Editing a nanobody against a Uma2 family endonuclease

The target, a Uma2 family endonuclease from a Chloroflexota bacterium, possibly one domain of it: MPDVAFISKARQPEPSHEAHNPNAPDLAVEVLSPSDDPGDLRIKVTNYLAAGTVVWVVDPDKKVVEIHAPGKRADRLGMKETISGGDVLPGFALAVKEVFPG

The starting nanobody: QVQLQESGGGLVQAGGSLRLSCAASGSISSFFLMDWDRQAPGKQRELVATIFSGGVITYADSVKGRFTISRDNAKNTVYLQMNSLKPEDTAVYYCNARLEILGGPEDEYWGQGTQVTVSS

In silico complex, binder last:
Amino acid sequence: MPDVAFISKARQPEPSHEAHNPNAPDLAVEVLSPSDDPGDLRIKVTNYLAAGTVVWVVDPDKKVVEIHAPGKRADRLGMKETISGGDVLPGFALAVKEVFPG
Amino acid sequence: QVQLQESGGGLVQAGGSLRLSCAASGSISSFFLMDWDRQAPGKQRELVATIFSGGVITYADSVKGRFTISRDNAKNTVYLQMNSLKPEDTAVYYCNARLEILGGPEDEYWGQGTQVTVSS
């Protein structure tokens, strides 16, 4: 499961089936920890992409966010850059430096 | 170090087909992903197709239904079958490999490119 998930109304149209929804989220956010297995992360990200899910991978140690979207080259964003919500969160912008306290 | 060599480019009439190959010097089954990218003159390089280590495949919208990426792990080779070619597909096509998710630039390798030219 992702650490954070976003599901639009268009992607999850059945309100009574939230626990049984077969659709993947529009956006998954994965926050790395020191104990994470890189092999498990590969599998998660590739499964999200196969389902049409945009994935933000957050590395607190390196202070980067890597954005993966189906059919698009991954973007690696550092502390001087800004995350765009793209099509999944239109109009959303979040400076990478605001993701990491400090 | 990983070395990548593309082949199979050439001149083809619109509506025609080409098959590109990318031979790798390493075991491609261990890579996080391999891509085909392309760059037309005066344009930025754009992603065409990706095959991930687990066999998941994604395509750019502009090529869906016309192009197919595949691989042969025994030959350490990735292919791009390009059908229904249009003049807009004219570009240098590059093979790319990323060894690790969240790896730095030292874990990414590019081939030298192969020219595809689609005439009307």
């Amino acid at each position: 499961m992702p650490d954070v998930a976003f599901i639009s109304k268009a992607r999850q149209p059945e309100p009574s089936h939230e626990a049984h929804n077969p659709n993947a989220p529009d956006l998954a956010v994965e926050v790395l920890s020191p104990s994470d297995d890189p092999g498990d992360l590969r599998i998660k990200v590739t499964n999200y992409l196969a389902a049409g899910t945009v994935v933000w991978v957050v590395d607190p140690d390196k202070k980067v966010v890597e954005i993966h979207a189906p059919g698009k080259r991954a973007d690696r964003l550092g502390m001087k850059e800004t995350i765009s919500g793209g099509d999944v969160l239109p109009g959303f912008a979040l400076a990478v430096k605001e993701v990491f306290p400090g | 170090q990983v070395q990548l060599q593309e082949s199979g480019g050439g001149l083809v009439q619109a509506g025609g087909s080409l098959r590109l190959s990318c031979a790798a010097s390493g075991s491609i089954s261990s890579f996080f992903l391999m891509d085909w990218d392309r760059q037309a003159p005066g344009k930025q390089r754009e992603l065409v197709a990706t095959i991930f280590s687990g066999g998941v495949i994604t395509y750019a919208d502009s090529v869906k239904g016309r192009f197919t990426i595949s691989r042969d792990n025994a030959k350490n080779t990735v292919y791009l079958q390009m059908n229904s070619l249009k003049p807009e597909d004219t570009a240098v096509y590059y093979c790319n490999a990323r060894l690790e998710i969240l790896g730095g630039p030292e874990d990414e390798y590019w081939g030298q490119g192969t020219q595809v030219t689609v005439s009307s």

The site includes a helical stretch of the target from Leu41 to Ala50, strand residues such as Val57, Glu66 and His68, and a loop carrying Pro70 to Arg73. Residues are numbered sequentially along each chain, not by an antibody scheme. All structures and changes in binding here are computed, not measured. Each candidate edits the nanobody and is compared with the best design so far.

Q: In CDR2, Phe52 rests against target Thr46 and Leu49. What does p.Phe52Asp do?

A: Predicted binding is much weaker, with no reliable pose. A small, charged side chain probably cannot replace a ring on this greasy part of the helix.

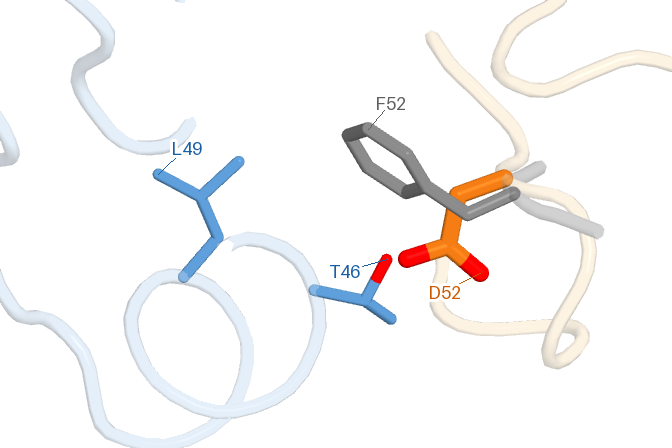
The p.Phe52Asp edit beside target Thr46 and Leu49, with the old side chain gray, the new one orange and target residues blue. Throughout, dashed lines are the polar contacts of just the one model drawn; the text counts only contacts that most of the models share.

Q: In CDR3, Arg98 forms a salt bridge with target Glu66, Leu99's backbone hydrogen-bonds to target Arg42, and Glu100 grazes that arginine. How does p.Arg98Pro/p.Leu99Lys/p.Glu100Asp fare?

A: The complex cannot be modelled confidently, and predicted binding is far weaker. Proline removes the bridging charge and may distort the loop, but the three edits cannot be separated.

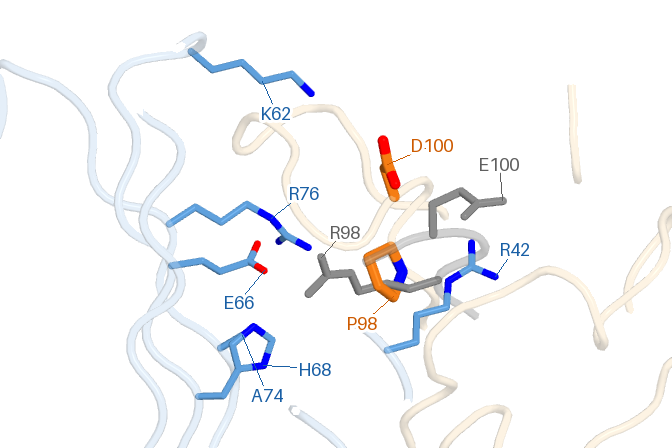
The p.Arg98Pro/p.Glu100Asp edits near target Arg42, Glu66 and Arg76.

Q: CDR1's Phe32 touches target Arg42 and His68, Asp35 pairs with target Arg73, and CDR3's Leu102 contacts target Leu32, Val57 and Glu66. What about p.Phe32Trp/p.Asp35Tyr/p.Leu102His?

A: Predicted binding is weaker. Trp32 adds contacts with target Val45 and Thr46, but His102 shifts to target Pro38 and Lys62. Target Arg73 loses its salt bridges to the nanobody's Asp35 and Glu108, and these losses may outweigh the gains.

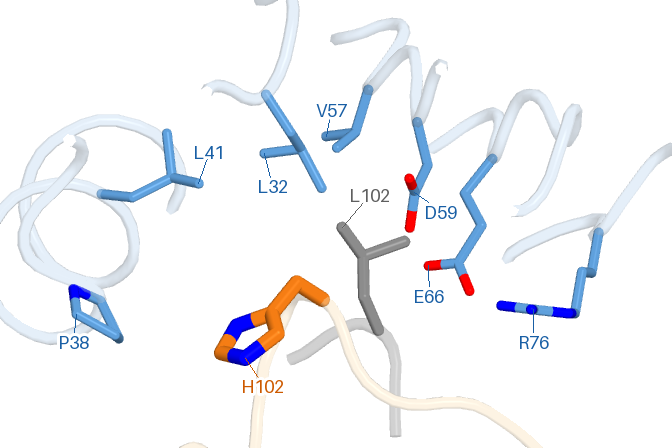
The p.Leu102His edit among target Leu32, Pro38, Val57 and Glu66.

Q: CDR1's Ser30 bonds to target Arg42 through its backbone, while Phe32 and Leu102 pack as before. What follows from p.Ser30Lys/p.Phe32Leu/p.Leu102Phe?

A: This candidate has much weaker predicted binding and no dependable pose. A positive charge near target Arg42, a lost ring at 32 or crowding at 102 could each contribute.

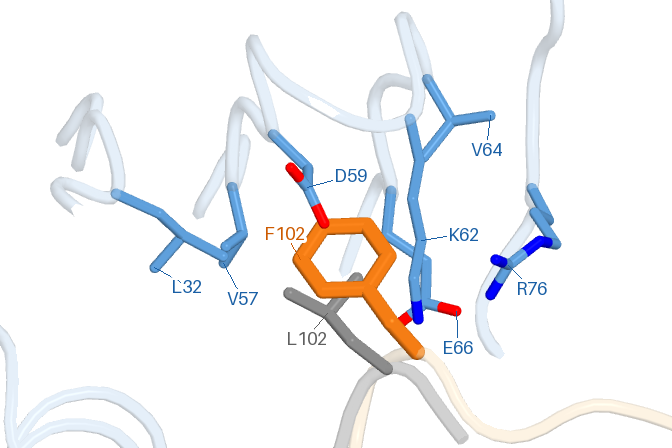
The p.Leu102Phe edit near target Leu32, Val57 and Glu66.

Q: CDR3's Ile101 lies against target Leu41, Arg42 and Val45. Does p.Ile101Leu matter?

A: Predicted binding is stronger, and this becomes the best design so far. Leu101 keeps only the Leu41 contact, while neighbouring Leu102 trades target Leu32 for Asp59. The contacts do not readily explain the gain, though moving the side chain's branch point may let the loop settle differently.

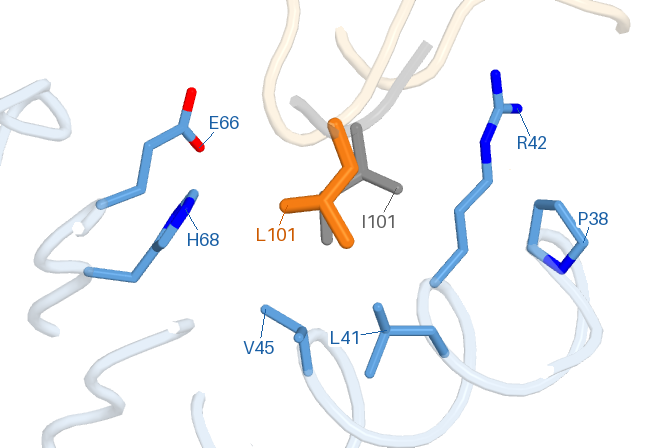
The p.Ile101Leu edit beside target Leu41, Arg42 and Val45.

Q: Asp35 and Arg98 pair with target Arg73 and Glu66, respectively, and Leu102 now packs against target Val57, Asp59 and Glu66. What comes of p.Asp35Gly/p.Arg98Leu/p.Leu102Asn?

A: Predicted binding is far weaker, and no convincing pose emerges. Removing two salt bridges and a hydrophobic contact together is probably too much.

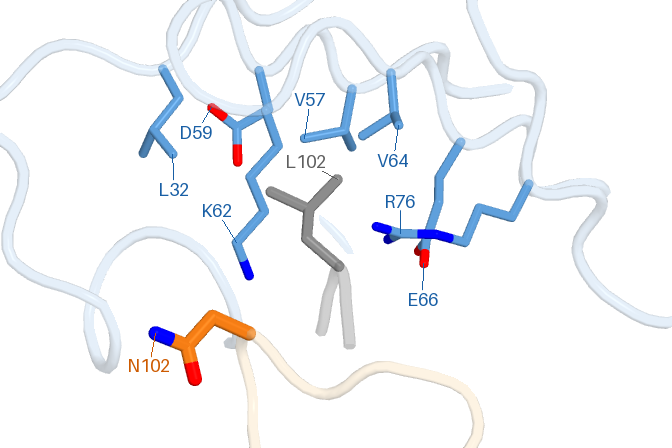
The p.Leu102Asn edit, laid onto the earlier design's pose, near target Val57, Asp59 and Glu66.

Q: Besides that packing, Leu102 makes backbone hydrogen bonds to target Lys62, Glu66 and Arg76. What does p.Leu102Gln do alone?

A: It makes predicted binding weaker. Gln102 touches target Leu32 and keeps the Lys62 bond, but loses the other contacts. Leucine's nonpolar branch seems to seat the loop on the strands better than an amide does.

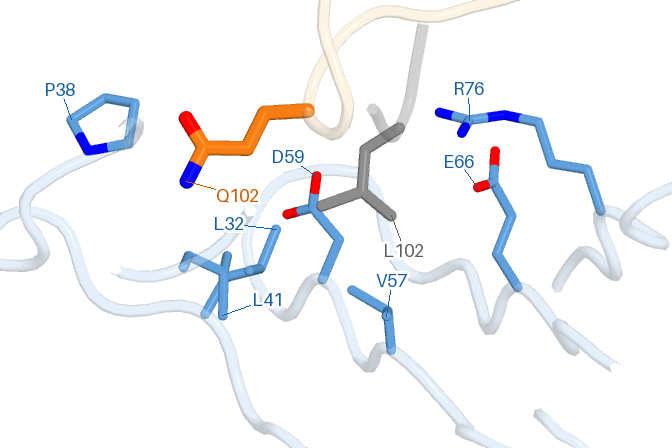
The p.Leu102Gln edit among target Leu32, Val57, Asp59 and Glu66.

Q: CDR2's Ser53 only brushes target Arg42. How about p.Ser53Gln?

A: Predicted binding is about the same, so serine stays. Gln53 hydrogen-bonds to the arginine, perhaps gaining little over the bonds both could make with water.

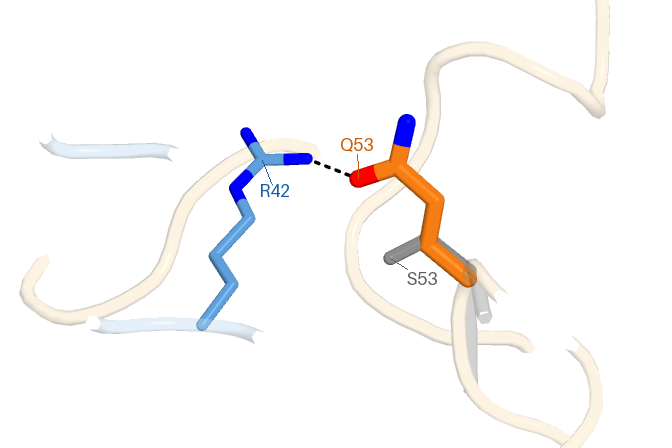
The p.Ser53Gln edit beside target Arg42.

Q: Next along CDR2, Gly54 has no lasting contact with the target. What happens with p.Gly54Thr?

A: Predicted binding is stronger, and the edit is carried forward. Thr54 nestles against target Arg42, Ile43 and Thr46 and hydrogen-bonds to Thr46. The nanobody's Ser53 also gains a bond to target Arg42, and Leu102 regains target Leu32. Threonine probably fills empty space, offering a methyl for packing and a hydroxyl for bonding.

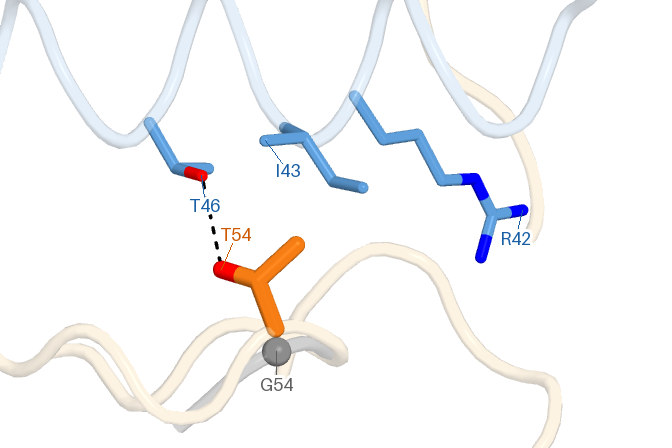
The p.Gly54Thr edit beside target Arg42, Ile43 and Thr46.

Q: Phe32 leans on target Arg42 and His68, Leu33 makes no steady contact, and CDR2's Thr58 skims target Gly71. What does p.Phe32Trp/p.Leu33Ser/p.Thr58Asp bring?

A: With stronger predicted binding, this is the new best design so far. Trp32 extends the packing to target Val45 and Thr46, while Ser33 stays out of contact. Asp58 meets target Pro70 and hydrogen-bonds to the Gly71 backbone. The larger ring and the new bond are both plausible contributors, but neither is tested alone.

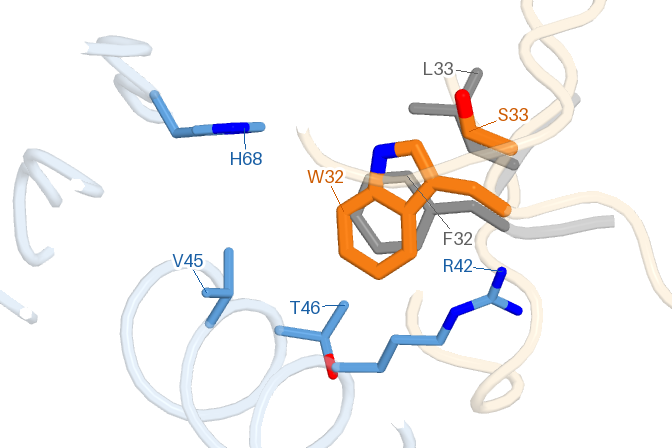
The p.Phe32Trp/p.Leu33Ser edits with target Arg42, Val45, Thr46 and His68.

Q: Trp32 now spans target Arg42, Val45, Thr46 and His68. What is the effect of p.Trp32Gln?

A: Predicted binding is weaker. Gln32 reaches only Arg42, suggesting that this patch suits a broad ring that can bridge helix and strand.

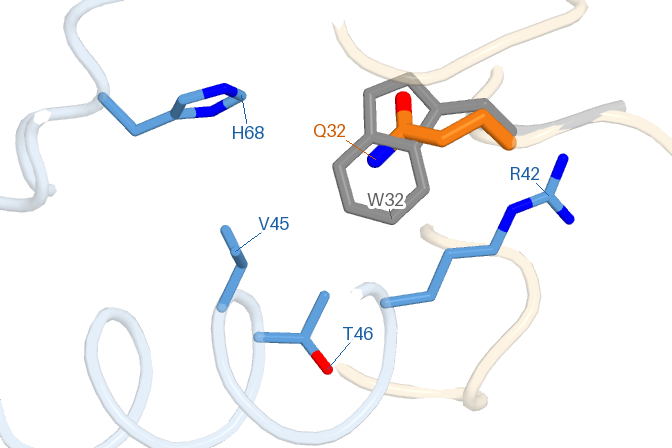
The p.Trp32Gln edit with target Arg42, Val45, Thr46 and His68.

Q: Glu100 by now forms a salt bridge with target Arg42. Does p.Glu100Tyr change things?

A: Predicted binding is essentially unchanged, and glutamate is retained. Tyr100 hardly touches the arginine, so the bridge appears dispensable, perhaps because that residue has several other partners.

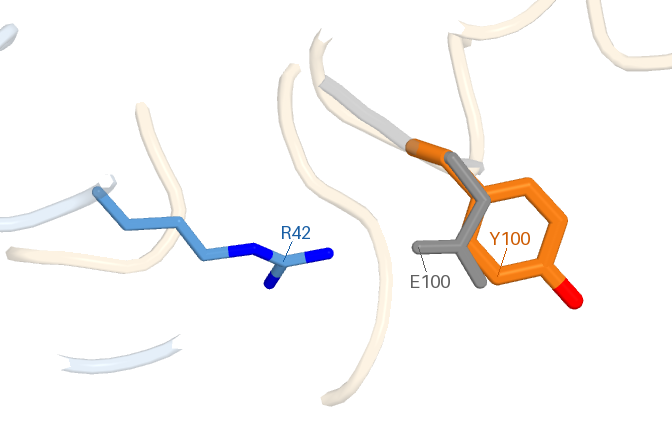
The p.Glu100Tyr edit beside target Arg42.

Q: Thr54 contacts target Arg42, Ile43 and Thr46. How does p.Thr54Gln compare?

A: The result is weaker predicted binding. Gln54 touches only Ile43, and the hydrogen bonds from nanobody positions 53 and 54 disappear. A longer side chain probably cannot fit the helix as snugly.

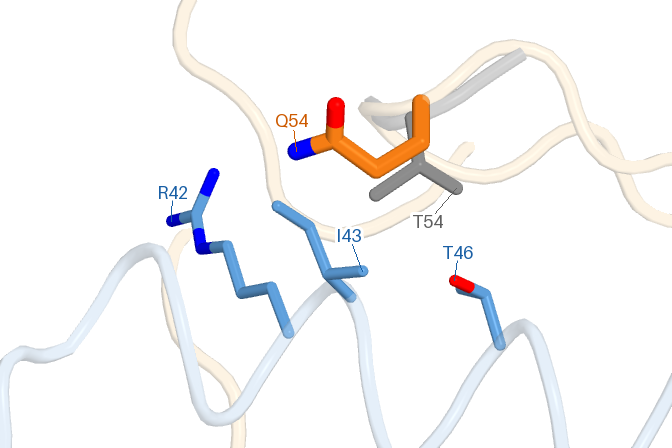
The p.Thr54Gln edit beside target Arg42, Ile43 and Thr46.

Q: Asp58 sits against target Pro70 and bonds to the Gly71 backbone. What about p.Asp58Arg?

A: Predicted binding is much weaker. Arg58 still touches Pro70 but bonds to the backbone of target Leu49 instead, and the nanobody's Leu102 loses its bond to target Glu66. A long, positive side chain may be unwelcome beside the target loop bearing Lys72 and Arg73.

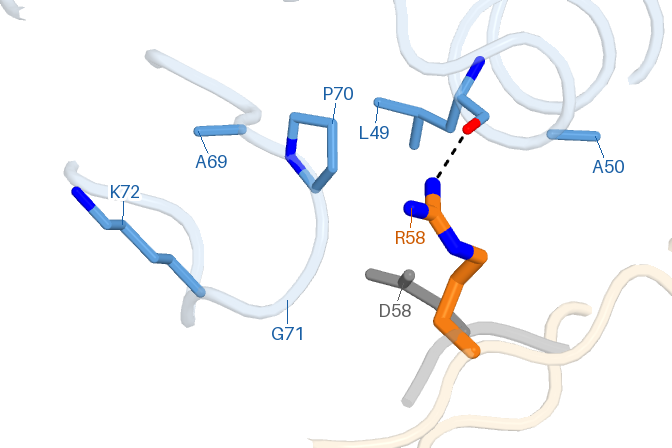
The p.Asp58Arg edit near target Leu49, Pro70, Gly71 and Lys72.

Q: Ser53 is now hydrogen-bonded to target Arg42. What does p.Ser53Asp do?

A: Predicted binding holds about level, and serine remains. Asp53 packs against the arginine and forms a salt bridge, but this may simply swap one polar interaction for another.

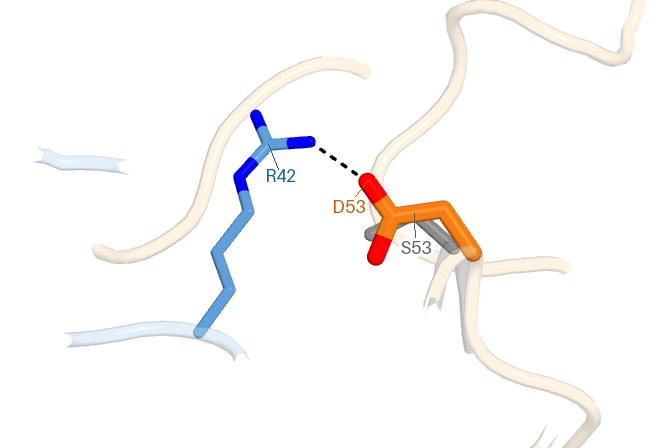
The p.Ser53Asp edit beside target Arg42.

Q: Phe52 covers target Thr46 and Leu49, Leu101 touches target Leu41, and Leu102 lies on target Leu32, Val57, Asp59 and Glu66. How does p.Phe52Asp/p.Leu101Phe/p.Leu102Asp fare?

A: Predicted binding is far weaker, with no trustworthy pose. The edit at 52 was already damaging alone, and Asp102 would probably face repulsion from target Asp59 and Glu66. The effect of Phe101 cannot be separated out.

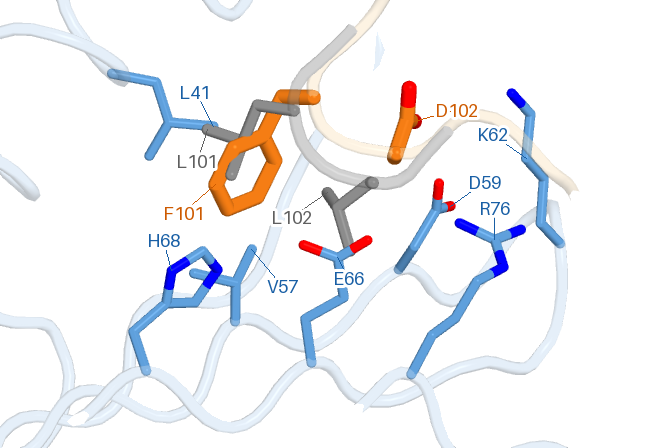
The p.Leu101Phe/p.Leu102Asp edits near target Leu41, Val57, Asp59 and Glu66.

Q: Phe52 and Thr54 share target Thr46, and Leu102 holds the same spot on the strands. What follows from p.Phe52Tyr/p.Thr54Ser/p.Leu102Glu?

A: This combination makes predicted binding much weaker. Tyr52 preserves the ring's contacts, but Ser54 only grazes target Thr46, and Glu102 is left with a backbone bond to target Lys62. A missing methyl at 54 and an acid near the target's acids are likely causes, though neither is isolated.

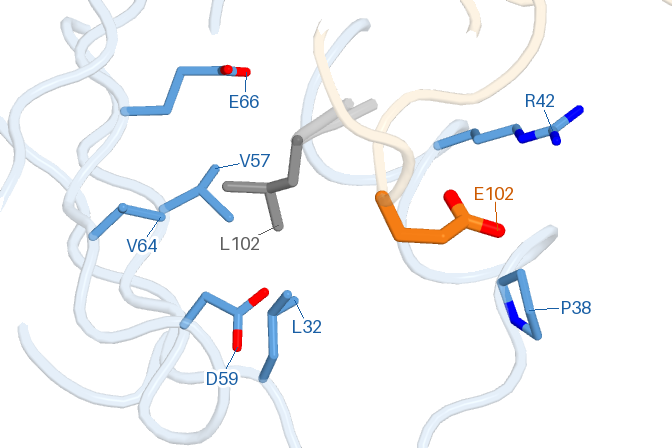
The p.Leu102Glu edit near target Leu32, Val57, Asp59 and Glu66.

The best design overall carries p.Phe32Trp/p.Leu33Ser/p.Gly54Thr/p.Thr58Asp/p.Ile101Leu. Its predicted binding is much stronger than the starting nanobody's, and its interface is modelled with confidence.

The final sequence: QVQLQESGGGLVQAGGSLRLSCAASGSISSFWSMDWDRQAPGKQRELVATIFSTGVIDYADSVKGRFTISRDNAKNTVYLQMNSLKPEDTAVYYCNARLELLGGPEDEYWGQGTQVTVSS

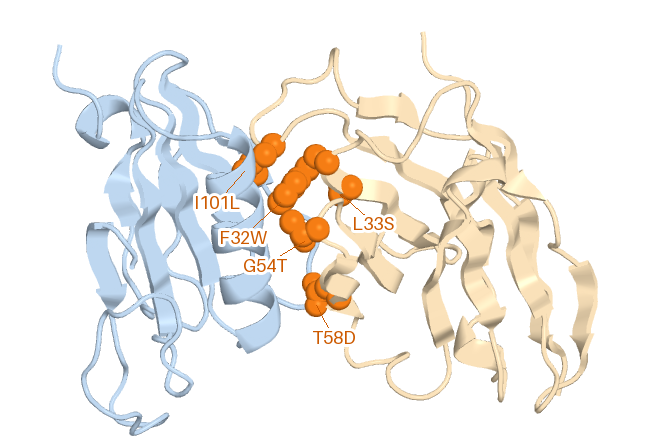
The whole final complex, with the target pale blue, the nanobody pale orange and the side chains that differ from the start as orange spheres.

So what does this target want? Along its helix, the predictions favor a broad aromatic side chain at nanobody position 32, a ring at 52, compact threonine at 54 and leucine over isoleucine at 101. On its strands, they favor leucine at 102. Beside its positively charged loop, the best design places Asp58 at target Gly71 and surrounds target Arg73 with Asp35, Asp37 and Glu108, although those three acids are never tested singly.

Nanobody positions 53 and 100 look tolerant, and extra polar contacts with target Arg42 bring no clear predicted gain. The predictions argue against an acid at 52, arginine at 58, and glutamine at 32, 54 or 102. Every candidate that replaces Leu102 has weaker predicted binding, so that residue looks best left in place.